The binder covers a largely helical patch on a VapC family toxin, part of a type II toxin-antitoxin system from an unclassified Lacihabitans. The patch mixes aromatic and aliphatic side chains with polar and charged ones.

Target sequence: MTYLIDTHALIWFFNDPLRLSEVAYNLIENRNTPCSISKTSLFEIAIKSNIGKLNFNLSIEKIENTLIILGINVLQLESKYLDYLIKLPQFSDHKDPFDRLIISTAAVDNLKIITKDEKFNLYQNIVETVW

The starting binder is an antibody Fv: VH: EVQLVESGGGLVQPDGSLRLSCAVSGYGIDKKIMINWIRQTPGKGLEWVASVLSGFNKFYNPSVKGRITISRDGSKNTFYLQMNSLRAEDTAVYYCAKSVDRNGVNYFDVWGQGTLVTVSS VL: DIQLTQSPSSLSASVGDRVTITCRASKSLILDGKNQLNWYQQKPGRAPKLLIYAASKLHSGVPSRFSGSGSGTHFTLTISSLQPEDFATYYCQQYSSQSATFGQGTKVEIK

Modelled complex:
């Protein structure tokens, strides 16, 4: 089973990891777990840091270097994910473009999403989640 | 029943080094655990020094950054505080404590008995 | 960098008295709608013991004469009827930004 870490779980892993569930933390921390993040999550972190909504002590480069050490793959933004996003069902109560691109990435690559966000359940016929 | 036992305290010269240990019992070695070092001086009260979650995520009080390292033995339920370039102000009772997150609030739920570190000339 | 100021630094009281201790934070301690403020009791020669978490939640096994209140930057610990075993030093503590800070402590002494 291969996993995709959502942006909030990634932020907590670096900033406040005690807030991760036991399951989520063990999946991310274990080098034998095939985990990925999307480059989209790093973009979201950069935006939130710039506008003052996130106090993040590490540079994006340092985050990426740590992920390499942990054996966590950084998925690039590819056309196949964007093409899927064009077709992704829309819901009036979930419009976050970063989350929707993460969902599209997981759907294309058949990844299970590590997330606490219950709004991902709107897409339960498309992706599985774990927490 | 979770228990924490500190050891390794003692008398040390200025600029010396000392390694404190925190042995954890009653808690699974593979379970998520956050261990903290908190020190107490007479009259100054309690000061958080450093934290580590499971051996990887590490956090330090800025006042000790660069001189103190927190770590875990990779094969044991034992955590360490390595203290270098010790100064008189590092004289304190050092506690290890386990923290938990309960419904989004973090607190120290189990403490050890403390170990005394004395830095003298 | 959050500072916690307790008052008073010490007080003398008799068994049966109502005791109130305050803790003031230099910044709001609300994170995701929850107060990141805890209270501990410490007796001489012993490690601190948790009394109250999240400003007002009583920890398991703590007598109901202890209560906490307040939000944001102002917090109180109340002992409704002081018992002999309550003579101790009390600390408020916050957790935020991957760190913890303690107040200076309040010593409660027998009169």
């Amino acid at each position: 089973m291969t996993y995709l870490i959502d942006t909030h779980a990634l932020i907590w892993f670096f900033n406040d990891p005690l807030r991760l569930s036991e399951v989520a933390y063990n999946l991310i921390e274990n080098r034998n777990t095939p985990c990925s993040i999307s480059k989209t999550s790093l973009f979201e972190i950069a935006i939130k840091s710039n506008i003052g909504k996130l106090n993040f002590n590490l540079s994006i480069e340092k985050i990426e270097n740590t992920l390499i050490i942990l054996g966590i793959n950084v998925l690039q933004l590819e056309s196949k994910y964007l093409d899927y996003l064009i077709k992704l069902p829309q819901f009036s109560d979930h419009k976050d473009p970063f989350d929707r691109l993460i969902i599209s990435t997981a759907a294309v690559d058949n990844l299970k999403i590590i997330t606490k966000d219950e709004k991902f359940n709107l897409y339960q016929n498309i992706v599985e989640t774990v927490w | 029943e979770v228990q924490l036992v500190e050891s390794g305290g003692g008398l040390v010269q200025p600029d010396g080094s000392l390694r404190l240990s925190c042995a954890v019992s009653g808690y699974g070695i593979d379970k998520k655990i956050m261990i903290n070092w908190i020190r107490q001086t007479p009259g100054k009260g309690l000061e958080w020094v450093a934290s580590v979650l499971s051996g990887f995520n590490k956090f330090y009080n800025p006042s000790v950054k660069g001189r103190i390292t927190i770590s875990r033995d990779g094969s044991k339920n034992t955590f360490y505080l390595q203290m270098n370039s010790l100064r008189a102000e590092d004289t304190a009772v050092y506690y290890c404590a386990k923290s938990v997150d309960r419904n989004g609030v973090n607190y120290f739920d189990v403490w050890g008995q403390g170990t005394l570190v004395t830095v003298s000339s | 960098d959050i500072q916690l100021t307790q008052s008073p630094s010490s007080l003398s009281a008799s068994v049966g008295d109502r005791v109130t201790i305050t803790c003031r934070a230099s910044k709001s301690l609300i994170l995701d709608g929850k107060n990141q403020l805890n209270w501990y009791q410490q007796k001489p020669g012993r490690a601190p013991k948790l009394l109250i978490y999240a400003a007002s939640k009583l920890h398991s096994g703590v007598p109901s004469r202890f209560s906490g209140s307040g939000s944001g930057t102002h917090f109180t610990l109340t002992i409704s009827s002081l018992q002999p075993e309550d003579f101790a030093t009390y600390y408020c503590q916050q957790y935020s930004s991957q760190s913890a800070t303690f107040g200076q402590g309040t010593k409660v002494e027998i009169k």

Binder residues are marked HC (heavy chain) or LC (light chain), and unmarked residues belong to the target. Numbering is sequential along each chain. All structures and outcomes here are computed predictions, not measurements.

## Variant 1: HC L53I and S54W

With HC L53I and S54W, predicted affinity is lower than for the starting design. Originally, HC Leu53 lies against Pro17, Leu18 and Tyr25, and its CDR-H2 neighbour HC Ser54 also meets Tyr25. The variant cannot be placed reliably, so its contacts are unknown. A β-branched side chain beside a bulky indole may fit poorly here. The starting design remains the current lead.

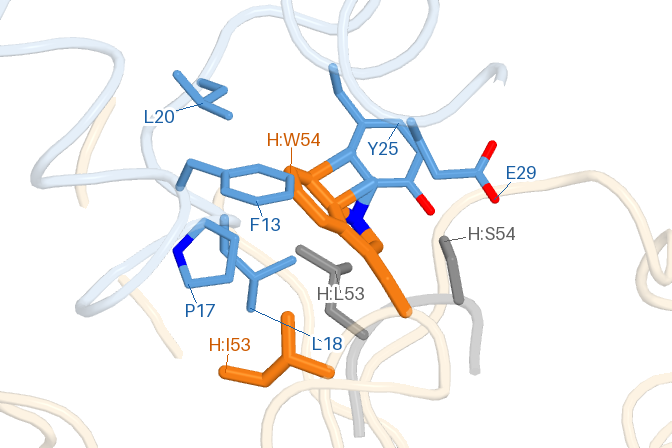
HC L53I and S54W near Pro17, Leu18 and Tyr25, with old side chains gray, new ones orange and target residues blue. The close-ups each come from a single predicted structure, whose polar contacts are dashed; the text counts only contacts that most of the models share.

## Variant 2: HC L53Y

Following HC L53Y, the complex is predicted to be more stable. Tyrosine keeps the leucine's partners, Pro17, Leu18 and Tyr25, although the backbone hydrogen bond to Tyr25 disappears. Its flat ring plausibly offers a broader surface to the target's proline and tyrosine rings. Nearby, HC Lys32 trades hydrogen bonds to the Leu18 and Leu20 backbone for one to Asn26, and HC Asp101 loses contact with Arg19. This variant becomes the current lead.

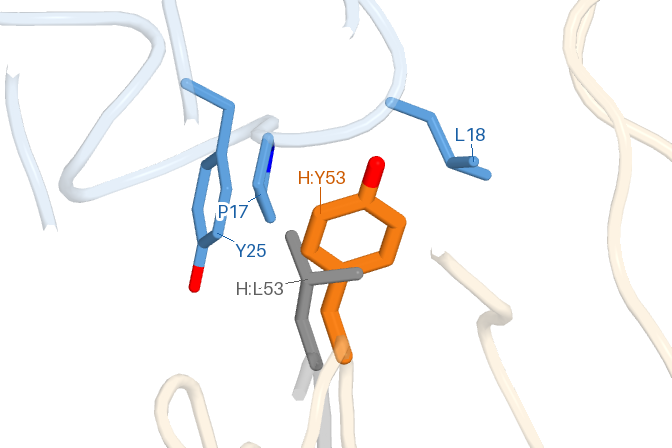
HC L53Y beside Pro17, Leu18 and Tyr25.

## Variant 3: LC S97G

LC S97G is predicted to leave binding about unchanged. In CDR-L3, the serine only grazes Asn55, and the glycine only grazes Asn15 and Asp16, while LC Tyr95 settles against Asp16. The serine side chain appears to contribute little in this design. The edit is not kept.

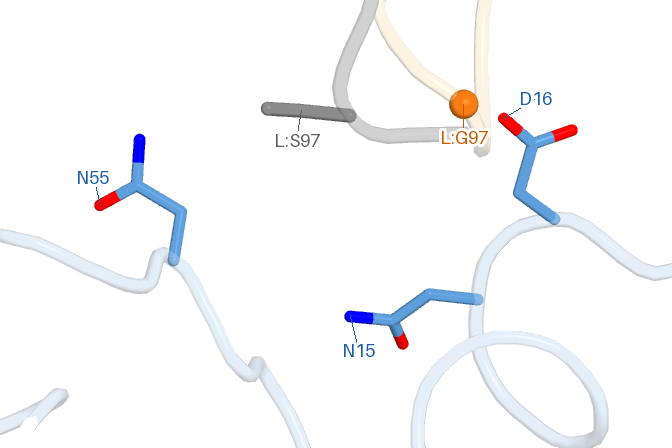
LC S97G with Asn15, Asp16 and Asn55.

## Variant 4: HC S54W and LC S97Y

Should the binder carry HC S54W and LC S97Y, its affinity is expected to fall. HC Trp54 finds no consistent partner, whereas the serine rests against Tyr25. LC Tyr97 spreads across Asn15, Asp16, Leu54 and Asn55, and LC Leu31 reaches Arg19, so added contact does not guarantee improvement. Tryptophan at HC 54 is suspect, having featured in two setbacks, but neither isolates it. Both edits are dropped.

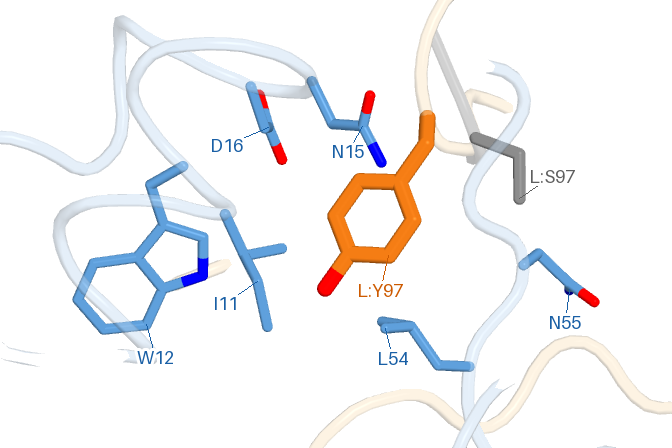
LC S97Y among Asn15, Asp16, Leu54 and Asn55.

## Variant 5: HC K31F and F59L

HC K31F and F59L, when placed in the current lead, shift predicted binding very unfavorably. Beforehand, HC Lys31 just brushes Glu22, while HC Phe59 lies against Asn15 and Pro17. No dependable arrangement emerges afterward. Losing an aromatic ring against proline is one possible cost, though HC K31F may also matter. Neither is retained.

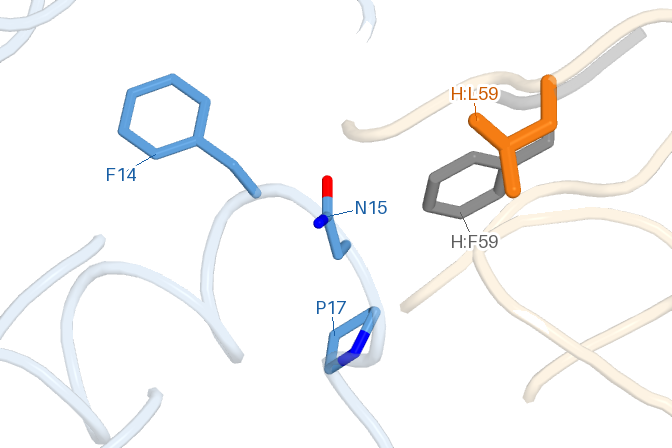
HC F59L, overlaid on the earlier design's pose, near Phe14, Asn15 and Pro17.

## Variant 6: HC N57S and S99Y

For HC N57S with S99Y, computed affinity is far lower than for the current lead. HC Asn57 hydrogen-bonds to the Phe13 backbone and to Tyr25 while touching Pro17, and HC Ser99 only skims Leu18. The variant's placement is uncertain, but serine is probably too short to reproduce the amide's bridging bonds. Tyrosine's bulk could contribute too. The current lead stands.

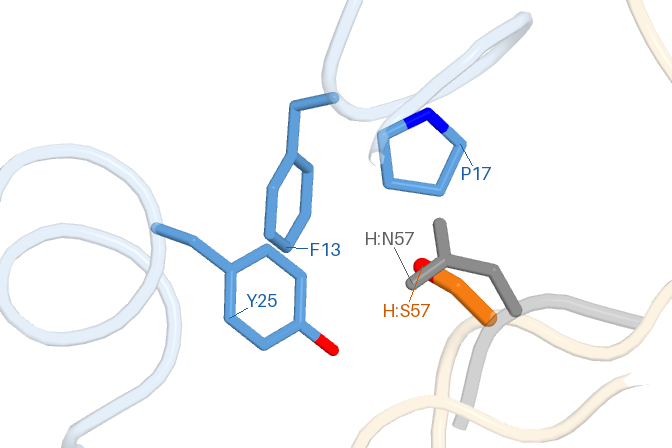
HC N57S with Phe13, Pro17 and Tyr25.

## Variant 7: LC D32E

Following LC D32E, the modelled complex is about equally stable. The CDR-L1 aspartate forms a salt bridge with Arg19, whereas the longer glutamate makes only glancing contact with Trp12 and Arg19. Preserving a charge thus need not preserve its pairing. A new backbone-to-backbone hydrogen bond between LC Gln98 and Asn15 may compensate. The aspartate stays.

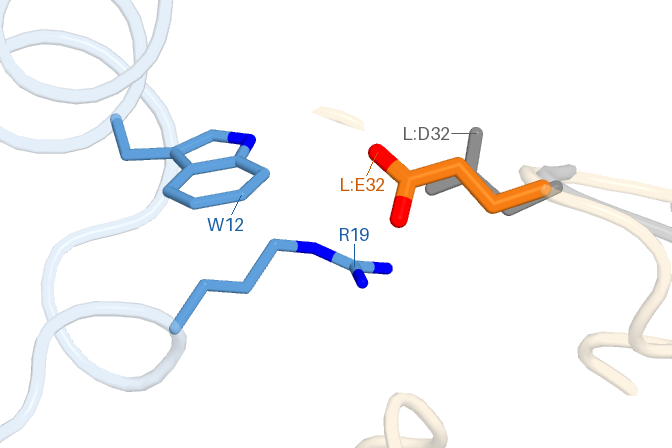
LC D32E near Trp12 and Arg19.

## Variant 8: HC S99Y and N106Y

HC S99Y and N106Y together are predicted to weaken binding. HC 99 remains at the fringe of Leu18. HC Tyr106 does much more than the asparagine, hydrogen-bonding to Asp16 and Arg19 and lying against Leu18 and Arg19, but HC Asp101 loses its Leu18 contact. Two added rings might strain CDR-H3, although the contacts alone do not explain the decline. The pair is discarded.

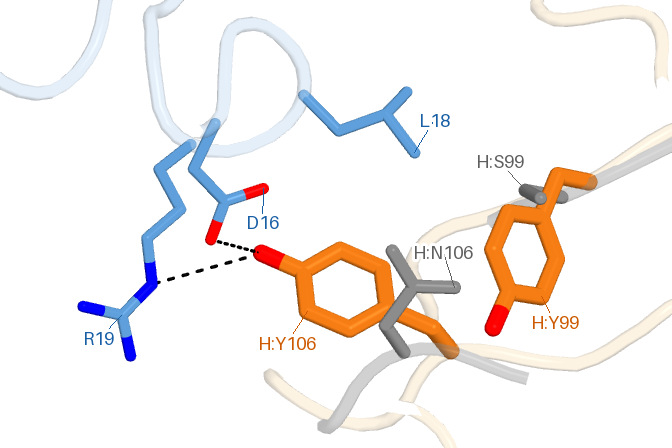
HC S99Y and N106Y with Asp16, Leu18 and Arg19.

## Variant 9: HC K32R and LC Y95G

If the binder carries HC K32R and LC Y95G, its predicted affinity falls sharply. Arginine preserves the lysine's contacts with Glu22 and Tyr25 but bonds to the Leu20 backbone instead of Asn26. Glycine removes the hydrogen bond from LC Tyr95 to Asp16. Although LC Ser97 now meets Asp16, LC Gln98 loses a bond to the target's Asn57. Removing the tyrosine may loosen CDR-L3, but the two effects cannot be separated. Neither edit is kept.

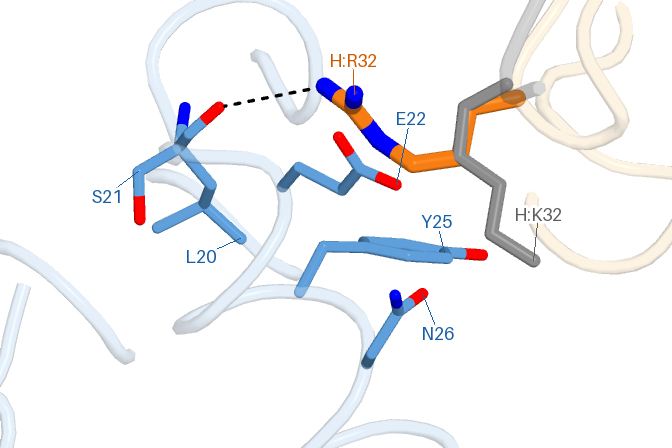
HC K32R near Leu20, Glu22, Tyr25 and Asn26.

## Variant 10: HC M34R

Placed in the current lead, HC M34R causes a large unfavorable shift in predicted binding. The CDR-H1 methionine nestles against Pro17 and Leu18, while the arginine variant yields no trustworthy pose. Here a single edit is responsible, probably because it forces a charged group against nonpolar side chains that cannot replace its surrounding water. Methionine is retained.

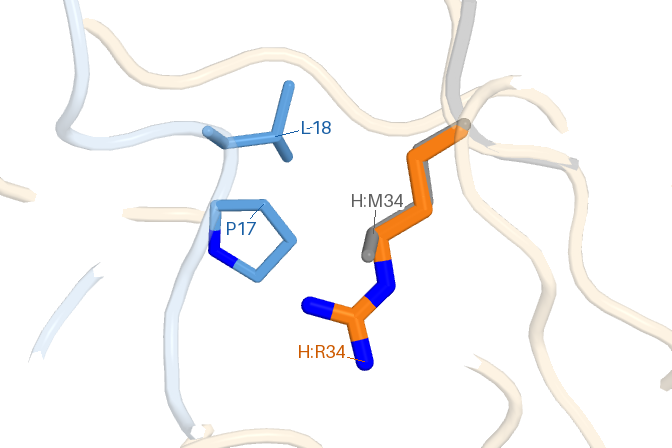
HC M34R, overlaid on the earlier design's pose, beside Pro17 and Leu18.

## Variant 11: HC Y53F and N57F

With HC Y53F and N57F, expected affinity is far lower than for the current lead. The first edit removes a hydroxyl from the ring facing Pro17, Leu18 and Tyr25. The second removes the amide that bonds to Phe13 and Tyr25. New contacts cannot be assigned with confidence. This second steep decline on replacing HC Asn57 suggests that its bonds matter, though each case includes another edit. The current lead is unchanged.

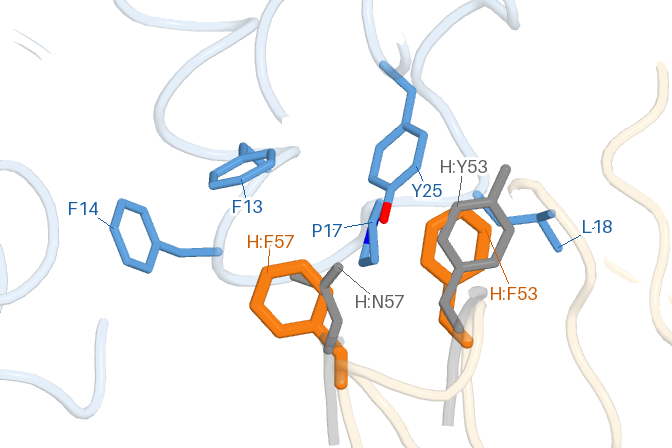
HC Y53F and N57F with Phe13, Pro17, Leu18 and Tyr25.

## Variant 12: HC Y53I and D101R

After HC Y53I and D101R, the complex is predicted to be less stable. Isoleucine meets Pro17 and Tyr25, with a backbone bond to the latter, but misses Leu18. HC Arg101 touches Leu18 and Arg19, bringing two positive charges close together. HC Lys32 exchanges Asn26 for backbone partners, HC Asn106 gains Leu18, and HC Asn57 loses Pro17. Repulsion and reduced coverage at HC 53 are both plausible costs. Both edits are set aside.

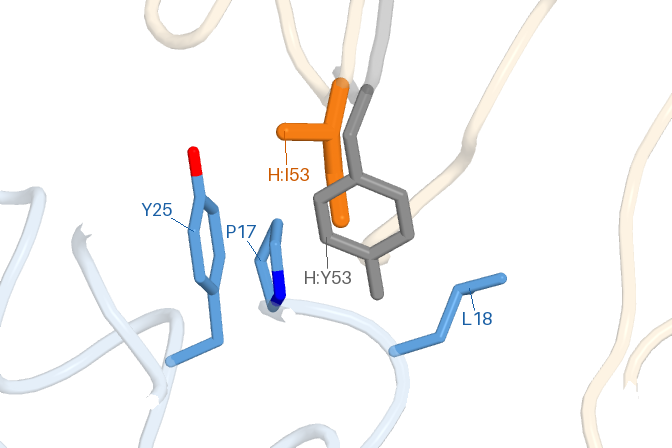
HC Y53I near Pro17, Leu18 and Tyr25.

## Variant 13: HC S54G and D101S

HC S54G and D101S together are predicted to strengthen binding. HC Gly54 has only faint contact with Tyr25 and Glu29, but the surrounding backbone gains hydrogen bonds: HC Tyr53 to Tyr25, and HC Gly55 and HC Phe56 to Glu29. Glycine's conformational freedom may let CDR-H2 settle against the helix. HC Ser101 keeps the aspartate's Leu18 contact without placing a charge beside it, while HC Phe59 loses Asn15. Either edit could supply the gain, and both enter the current lead.

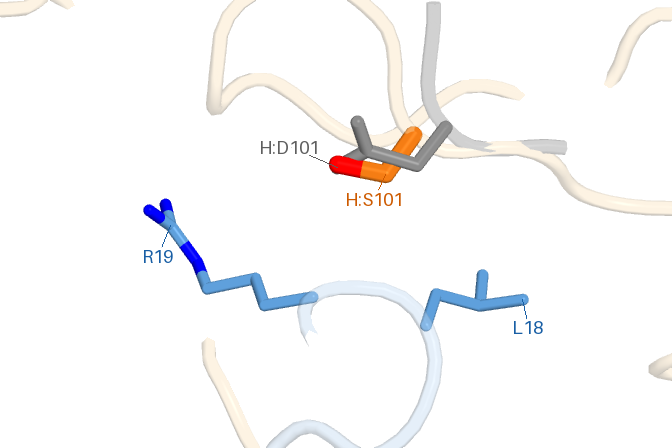
HC D101S beside Leu18 and Arg19.

## Variant 14: HC G54M and LC S97Y

Should the binder carry HC G54M and LC S97Y, its affinity is expected to fall steeply. Methionine makes fuller contact with Tyr25 than glycine does, but HC Lys32 shifts toward Leu18 and Leu20, giving up its Glu22 and Asn26 bonds and its Tyr25 contact. LC Tyr97 meets Asn55 in place of the serine's partners, Asn15 and Asp16. Bulk at either site may disturb the fit, and neither edit is adopted.

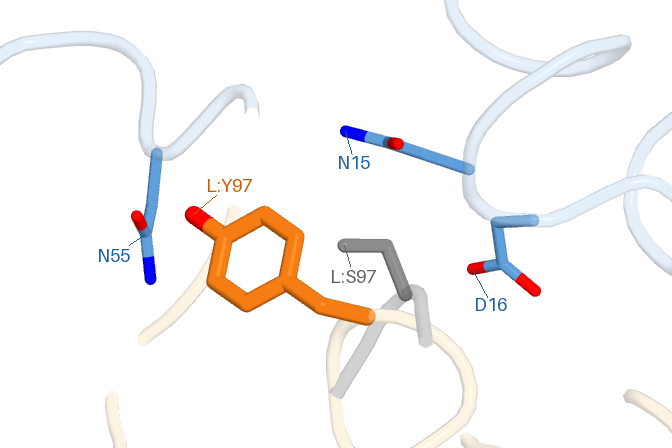
LC S97Y with Asn15, Asp16 and Asn55.

## The resulting design

The best design is variant 13, which carries HC L53Y, S54G and D101S. Its predicted binding is far better than that of the starting design, with moderate confidence in the modelled interface.

Final sequence: VH: EVQLVESGGGLVQPDGSLRLSCAVSGYGIDKKIMINWIRQTPGKGLEWVASVYGGFNKFYNPSVKGRITISRDGSKNTFYLQMNSLRAEDTAVYYCAKSVSRNGVNYFDVWGQGTLVTVSS VL: DIQLTQSPSSLSASVGDRVTITCRASKSLILDGKNQLNWYQQKPGRAPKLLIYAASKLHSGVPSRFSGSGSGTHFTLTISSLQPEDFATYYCQQYSSQSATFGQGTKVEIK

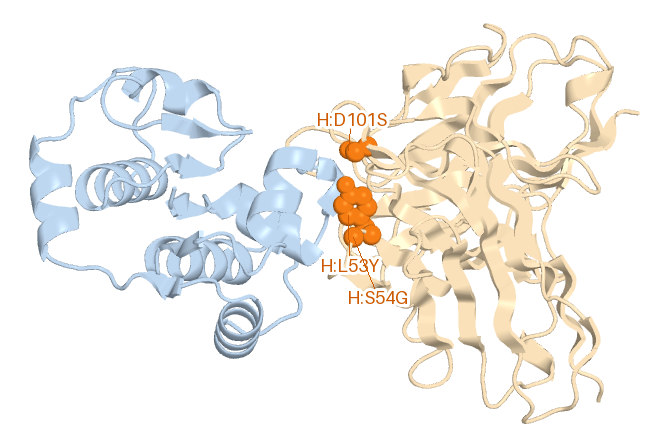
The whole final complex, with the target pale blue, the binder pale orange and the side chains that differ from the start as orange spheres.

## What the target wants

The predictions favor nonpolar cover for Pro17, Leu18 and Tyr25, shared among HC Met34, HC Tyr53 and HC Phe59. The unedited HC Phe56 extends that cover to Phe13, Phe14, Thr66 and Leu70. Single edits give the clearest support, favoring tyrosine over leucine at HC 53 and methionine over arginine at HC 34.

Around this core, the favored design uses polar groups of suitable reach. HC Asn57 bridges the Phe13 backbone and Tyr25, HC Lys32 engages Asn26 and Glu29, and the CDR-H2 backbone also bonds to Glu29. LC Gln98 pairs with Asn15, HC Asn106 with Asp16 and LC Asp32 with Arg19, although glutamate at LC 32 fares similarly. Glycine at HC 54 and serine at HC 101 are favored as a pair.

On the less direct evidence of paired edits, the predictions discourage bulky side chains at HC 54, HC 99 and LC 97, positive charge beside Arg19, and replacement of HC Asn57, HC Phe59 or LC Tyr95. Overall, they favor aromatic contact at the centre of the patch, with small neighbours that leave room for hydrogen bonds.